# Minibinder designs against RecO

The target was the DNA repair protein RecO from Candidatus Babeliales, possibly a single domain of it.

Target sequence: MEHFLISHAIVLKNWFPKKNKVTILHEQFGKINLFITEKHEASKLCNGSLIFCDIKKKESSYQCDFLDVYFIPFNPDTYDLYFVHDILKICLNFAPWQIMMQDIFTLILEIYQNLESVTSEQKKIHLLKLFLYLGIFPEDRLLYQIVVQGYRVDIDNIDQILYKALHYCWSSDQI

Starting binder sequence: SRERKRKLFRKAFKKILKDFDKEIDEAVDRYDERLADADDDDNDEIEDEAYEEFQRIQYDFELAAIRANAAINAL

Predicted complex (target, then binder):
């Protein structure tokens, strides 16, 4: 049995009561299924929550006996009900299992820090960055322009690219 | 005005979260009672129905928070 340090994670989807399972994006272990012992704690985890958790890795599973909820994200924009849900769905469907993706975890934390001030255009770029980091859009020049040079890409082209990616994401079953 | 709206939202959110916690606790109790009363063959169906109820409770919580934010921003 391996003991791990207490660390941060983002709840991607709470499957409770199905095996008290919660799919998380963990800052050290990547996307994993976490088994939470305490039923009333497991059931109350909102999708998108930033949690602090004590994880024990067993051969086939990750178990959590202790967690604390640091942040529950809400988007105050009247038409962006789904921005956080889009982030979670992209990660749930496309993040590789048990592979640490530091760029994605860092990006989501930066988004959470600025949720109250994020503009509609910034949301589009954030979602596009997630897709690019996950390898969904393999055009290296577009990734370089967005990540390194900022928002110097044609806005109309961005909308079409993002719409197609989101449609694909939400049309897909969990991978 | 923006600071006042933020304070109003935080107050509303605390109440919404408290109501969510209570509804979840009650749903867990209903789920436990159904499992205790059921034959083993019914457990998968009870689990699936409970899952849908927990998803609905979370959806309602998120909607309540968004509606409160929209209402406060309209002030």
């Amino acid at each position: 049995m391996e003991h791990f340090l207490i660390s941060h994670a983002i709840v991607l989807k709470n499957w409770f009561p199905k095996k008290n399972k919660v799919t998380i994006l963990h800052e050290q272990f990547g996307k994993i299924n976490l088994f939470i012992t305490e039923k009333h704690e497991a059931s109350k985890l909102c999708n998108g929550s930033l949690i602090f958790c004590d994880i024990k890795k067993k051969e086939s599973s990750y178990q959590c006996d202790f967690l604390d909820v640091y942040f529950i994200p809400f988007n105050p924009d009247t038409y962006d009900l789904y921005f956080v849900h889009d982030i979670l769905k992209i990660c749930l469907n496309f993040a590789p299992w048990q592979i640490m993706m530091q760029d994605i975890f860092t990006l989501i934390l930066e988004i959470y820090q600025n949720l109250e001030s994020v503009t509609s255009e910034q949301k589009k770029i954030h979602l596009l960055k997630l897709f690019l980091y996950l390898g969904i859009f393999p055009e290296d020049r577009l990734l370089y322009q967005i990540v390194v040079q900022g928002y110097r890409v044609d806005i109309d082209n961005i909308d079409q690219i993002l719409y197609k990616a989101l449609h694909y994401c939400w049309s897909s079953d969990q991978i | 005005s923006r600071e006042r709206k933020r304070k109003l939202f935080r107050k509303a959110f605390k109440k919404i979260l408290k109501d969510f916690d209570k509804e979840i606790d009650e749903a867990v109790d209903r789920y436990d009672e159904r499992l205790a009363d059921a034959d083993d063959d019914d457990n998968d169906e009870i689990e699936d129905e409970a899952y849908e109820e927990f998803q609905r409770i979370q959806y309602d919580f998120e909607l309540a928070a968004i509606r409160a934010n929209a209402a406060i921003n309209a002030l």

All structures and binding outcomes here are computational predictions, not measurements.

## 1. Positions 51 and 62

The first design changed the binder's second helix: Y to W at position 51 and E to A at position 62. Y51 had hydrogen-bonded to target K13 and rested against W15 and K18, while E62 had lain against target F74 and hydrogen-bonded to H85.

Under these substitutions, predicted affinity fell sharply relative to the start. The binder could not be placed reliably. Losing either hydrogen bond may have mattered, but the effects could not be separated.

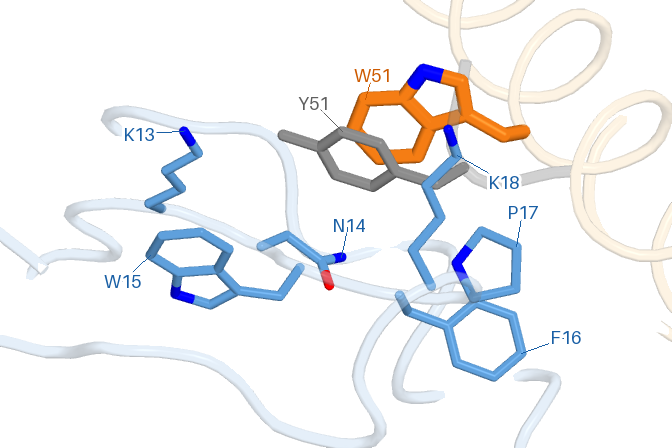
Y to W at position 51 beside target K13, W15 and K18, with the old side chain gray, the new one orange and target residues blue. Throughout, dashed lines are the polar contacts of just the one model drawn; the text follows the consensus of the predictions, so the two can differ.

## 2. Positions 47 and 63

This design combined E to W at position 47 with L to W at position 63. On the target, E47 had touched P17 and K18, and L63 had touched L81.

Predicted affinity for the variant dropped steeply, and no dependable binding arrangement emerged. Either bulky ring might have crowded the interface.

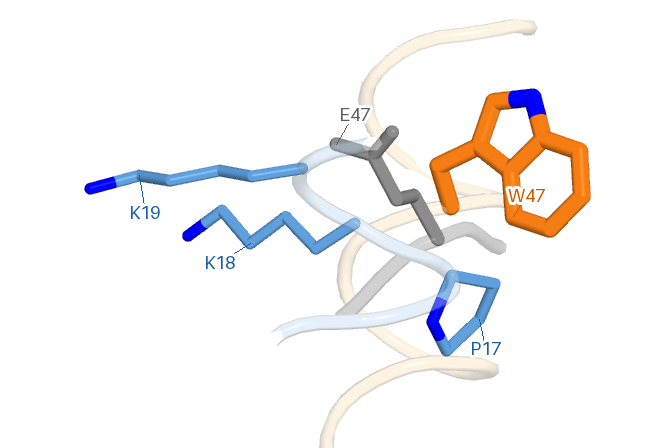
E to W at position 47, with target P17, K18 and K19.

## 3. Position 54

The substitution was F to Y at position 54, where the ring had nestled against target F16 and P17.

The variant was expected to bind far less readily than the starting design. Y54 kept F16 but lost P17. Binder Q55 also lost its hydrogen bond to the target's N14 backbone, and Q58 left N47. The added hydroxyl probably disturbed a snug, nonpolar fit.

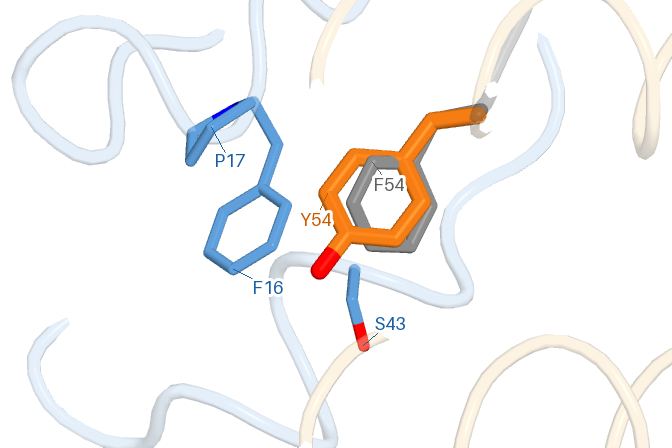
F to Y at position 54, with target F16, P17 and S43.

## 4. Position 62

E to G at position 62 removed the side chain that had reached target F74 and H85.

Under this substitution, computed affinity fell sharply, and the binder's placement became uncertain. Glycine could replace neither contact and tends to destabilize helices, so both effects may have contributed.

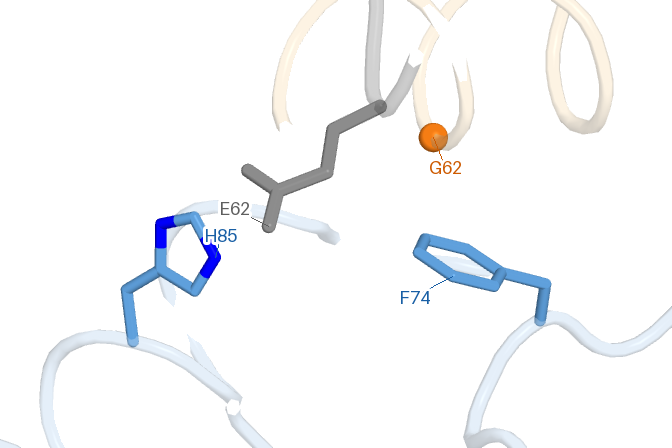
E to G at position 62, with target F74 and H85.

## 5. Position 62

Next came E to T at position 62, again replacing the binder's link to target F74 and H85.

Predicted affinity for this variant went down. T62 touched target L81 instead of either original partner. Together with the alanine and glycine designs, this suggested that glutamate's reach and its hydrogen bond to H85 were valuable.

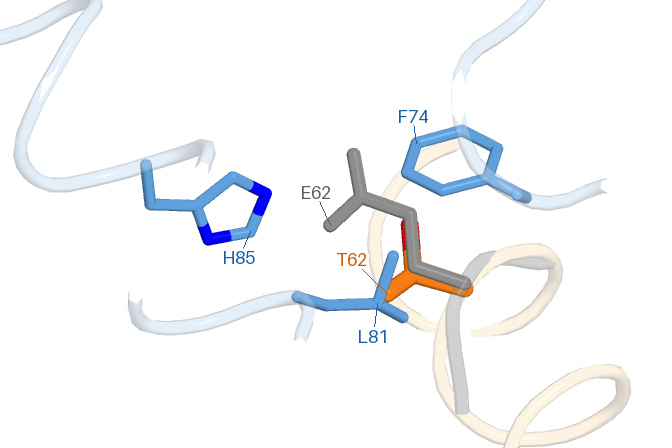
E to T at position 62, with target F74, L81 and H85.

## 6. Position 28

In the first helix, V to S at position 28 replaced a side chain seated among target F16, K39 and H40.

The modelled variant bound less readily than the best design so far. S28 hydrogen-bonded to K39, but the valine's packing disappeared and binder D25 lost its hold on H40. The polar contact apparently did not compensate for the lost nonpolar surface.

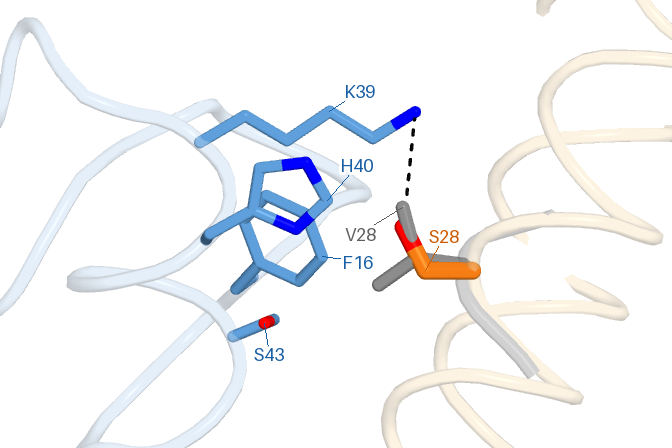
V to S at position 28, with target F16, K39, H40 and S43.

## 7. Position 47

This design made E to M at position 47, where glutamate had leaned on target P17 and K18.

With methionine, predicted affinity declined steeply. M47 retained only K18. Binder D29 gained a hydrogen bond to H40, but V28 left F16 and Q55 lost its bond to N14. Like tryptophan, methionine removed a negative charge near target K18 and K19, which may have been costly.

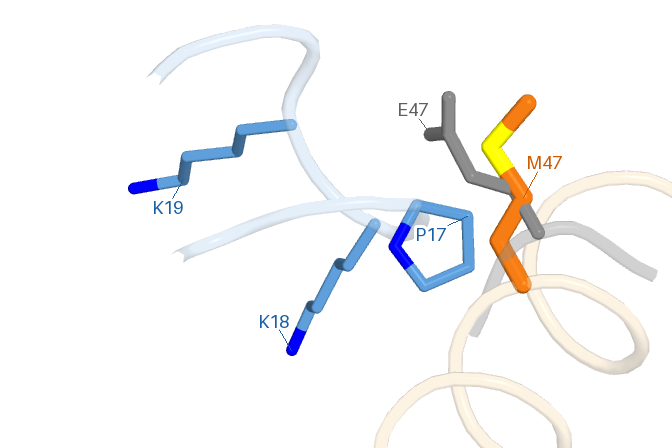
E to M at position 47, with target P17, K18 and K19.

## 8. Position 31

Y to E at position 31 replaced a first-helix ring that had rested on target P17.

Predicted affinity for the variant was much lower, with no trustworthy bound structure. Aromatic rings stack well against proline, and a flexible, charged glutamate was probably a poor substitute.

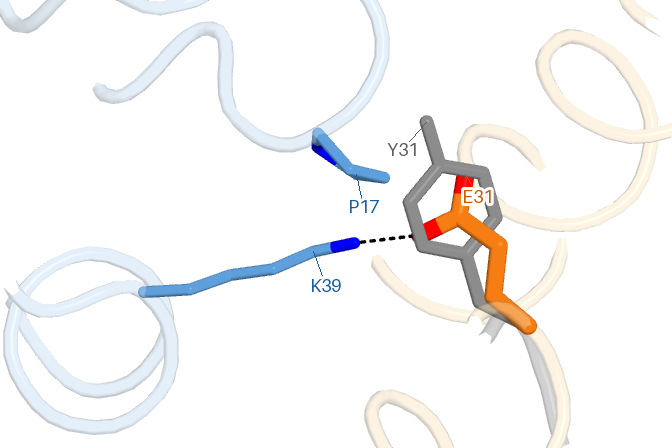
Y to E at position 31, with target P17 and K39.

## 9. Position 21

The substitution was D to Y at position 21, a first-helix site in contact with target K44.

The variant was predicted to bind more readily and became the best design so far. Y21 still lay against K44. Binder F13 gained target I72, while F20 left K44 and D25 stopped packing against H40. The ring plausibly offered a broader surface for the lysine's hydrocarbon chain.

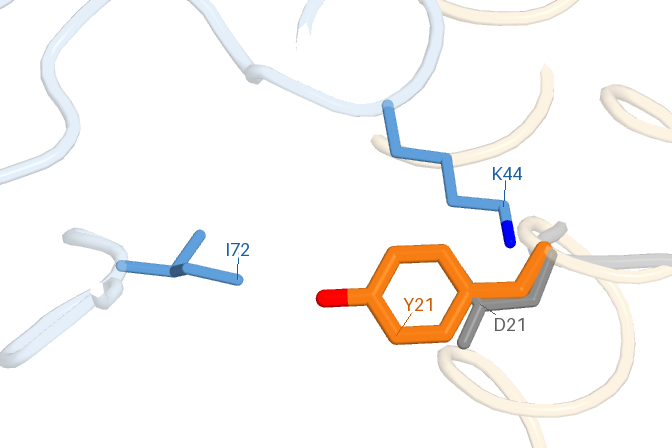
D to Y at position 21, with target K44 and I72.

## 10. Positions 48 and 54

With Y21 carried forward, this design added D to T at position 48 and F to Y at position 54. D48 had formed a salt bridge with target K18, and F54 had covered F16 and P17.

Under the pair, modelled affinity fell far below that of the best design so far. T48 only grazed K18. Y54 hydrogen-bonded to target N14 and the backbone of S43 and L45, but again lost P17, and binder Q55 again lost its bond to N14. Tyrosine alone had already caused a large predicted drop, so the cost of T48 remained unknown.

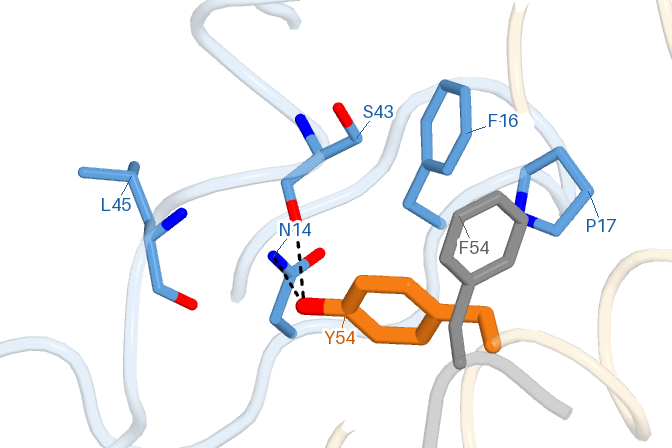
F to Y at position 54, with target N14, F16, P17, S43 and L45.

## 11. Positions 6 and 25

This design paired R to V at position 6 with D to N at position 25. Both first-helix residues had formed salt bridges, R6 with target E116 and D25 with target K44.

Predicted affinity for the variant decreased. V6 made no lasting target contact, and N25 merely brushed H40. Lost charge pairing was a likely cause, although neither substitution was tested alone.

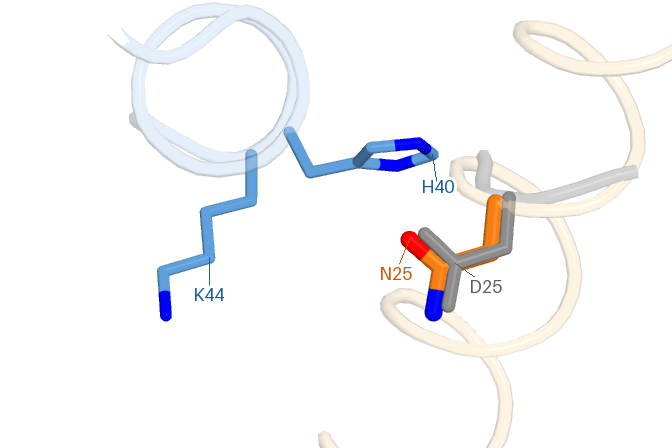
D to N at position 25, with target H40 and K44.

## 12. Position 57

I to L at position 57 changed a second-helix residue that had no persistent contact with the target.

The variant was expected to associate more readily and became the best design so far. L57 also stayed clear of the target, so contacts did not explain the gain. Leucine suits helices better than isoleucine and might have steadied the binder itself.

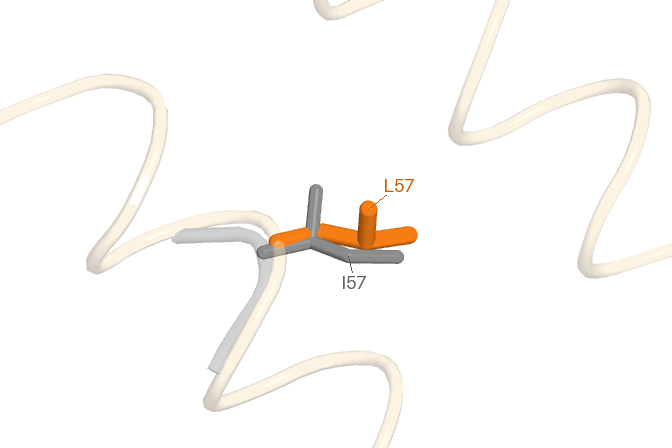
I to L at position 57, with no target residue near enough to be drawn.

## 13. Position 9

With Y21 and L57 in place, the substitution was F to I at position 9, where the first-helix ring had only skimmed target F74.

Under this change, predicted affinity held roughly steady, and isoleucine was not kept. I9 touched target P76 and D77, binder F13 gained N75 and P76, and A65 gained N75. The extra packing brought no clear benefit.

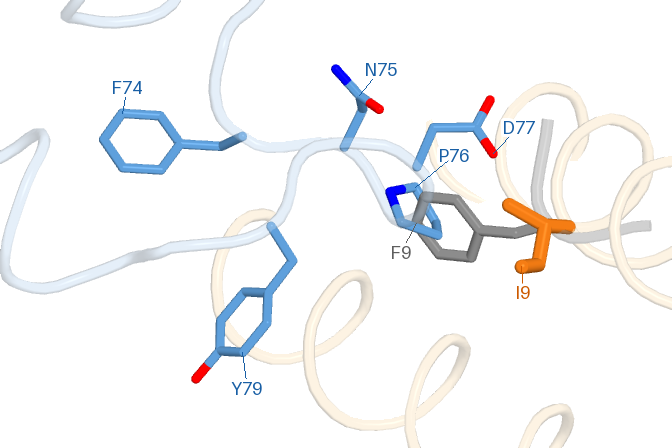
F to I at position 9, with target F74, P76 and D77.

## 14. Position 9

F to Q at position 9 put a polar side chain in place of the ring that had grazed target F74.

Predicted affinity for the variant stayed about the same, and F9 was retained. Q9 made no consistent target contact, suggesting that the phenylalanine had contributed little.

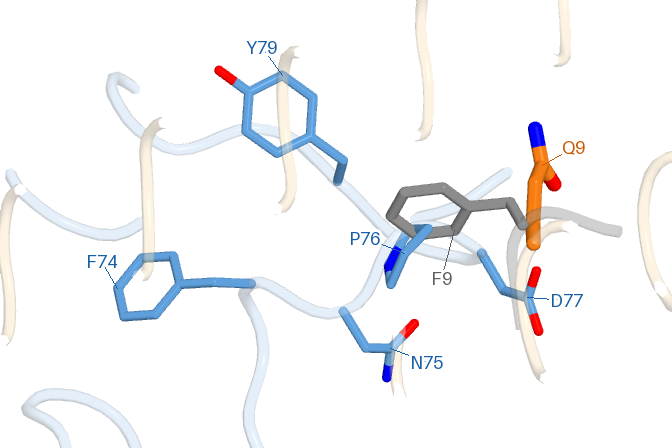
F to Q at position 9, with target F74, P76 and D77.

## 15. Positions 9 and 58

This design combined F to K at position 9 with Q to N at position 58. F9 had made only glancing contact with target F74, while Q58 had rested on target C46 and N47.

The modelled variant bound more readily and became the best design so far. K9 lay against target P76 and formed a salt bridge with D77, while N58 drew back to marginal contact. Binder F13 and A65 gained the same contacts as in design 13, so those alone were unlikely to explain the result. The salt bridge was a plausible cause, but a contribution from N58 could not be excluded.

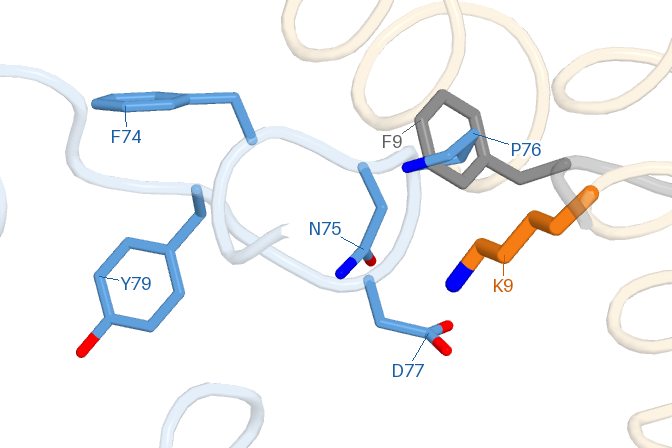
F to K at position 9, with target F74, P76 and D77.

## 16. Position 54

With K9 and N58 carried forward, F to K at position 54 replaced the ring against target F16 and P17.

Under this substitution, computed affinity went down. K54 lost both partners and hydrogen-bonded to the target's S43 backbone. Binder D29 reached H40 and E47 regained P17, but Q55 lost its bond to N14, as in both Y54 designs. This site appeared to prefer a wholly nonpolar side chain.

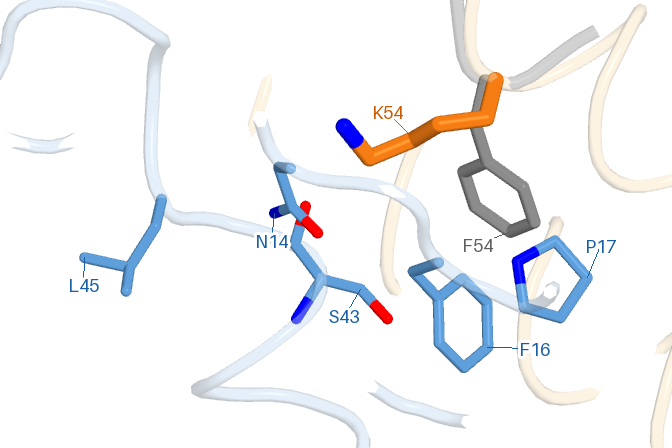
F to K at position 54, with target F16, P17 and S43.

## 17. Positions 32 and 65

The substitutions were D to Y at position 32 and A to V at position 65. D32 had formed a salt bridge with target K39, and A65 had sat against target N75.

Predicted affinity for the variant declined. Both new residues touched the same partners, but the salt bridge was gone, binder F61 left I72 and A68 left P76. The lost charge, crowding by valine, or both could have been responsible.

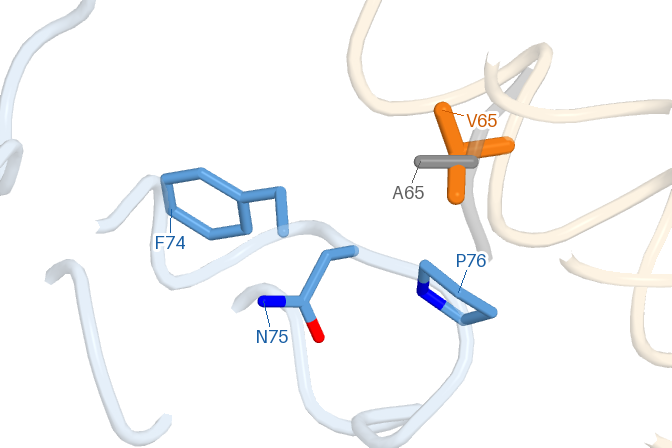
A to V at position 65, with target F74, N75 and P76.

## 18. Position 66

I to V at position 66 shortened a second-helix side chain touching target T78 and L81.

The variant was predicted to bind about as readily as the best design so far and was not kept. V66 touched target Y79 instead, apparently an even trade.

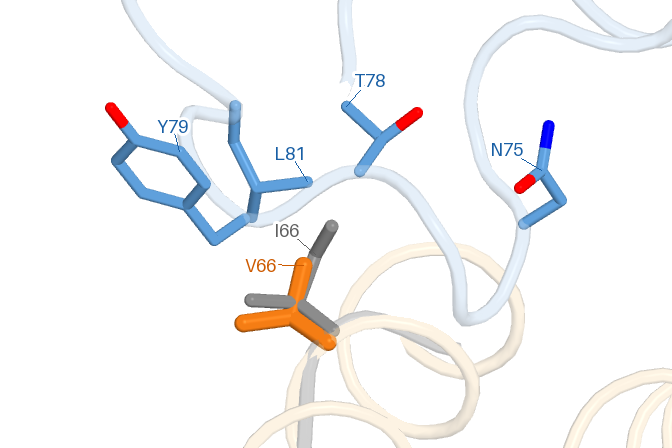
I to V at position 66, with target T78, Y79 and L81.

## The resulting design

The overall best was design 15, carrying K9, Y21, L57 and N58. Its interface was modelled with confidence, and its predicted binding was far better than that of the start.

Final binder sequence: SRERKRKLKRKAFKKILKDFYKEIDEAVDRYDERLADADDDDNDEIEDEAYEEFQRLNYDFELAAIRANAAINAL

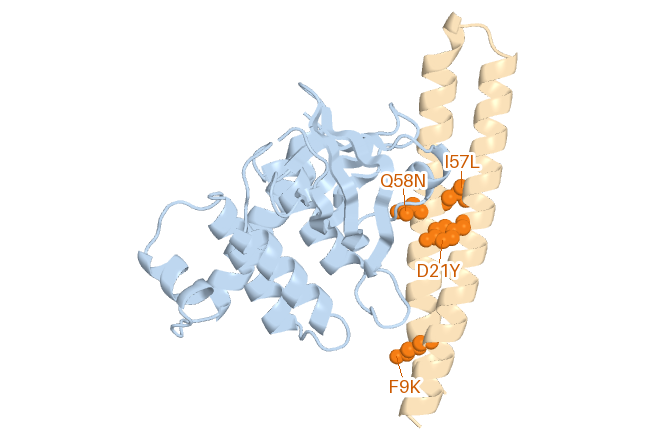
The whole final complex, with the target pale blue, the binder pale orange and side chains that differ from the start as orange spheres.

## What the predictions favored

Around target F16 and P17, the predictions favored binder F54, a ring at position 31 and a compact nonpolar residue at 28. They also favored E47 beside target K18, E62 reaching F74 and H85, and Y21 against K44. Away from the interface, leucine was preferred to isoleucine at 57.

Evidence for other positions came only from paired substitutions. It was consistent with keeping the acidic D25, D32 and D48 opposite target K44, K39 and K18, along with Y51 near K13, a small residue at 65, and K9 opposite D77 together with N58. Positions 9 and 66 tolerated some variation.

The changes to avoid were polar groups at 28 or 54, glutamate at 31, uncharged bulk at 47 and short side chains at 62. New hydrogen bonds did not rescue predicted affinity when they displaced nonpolar packing near target F16 and P17.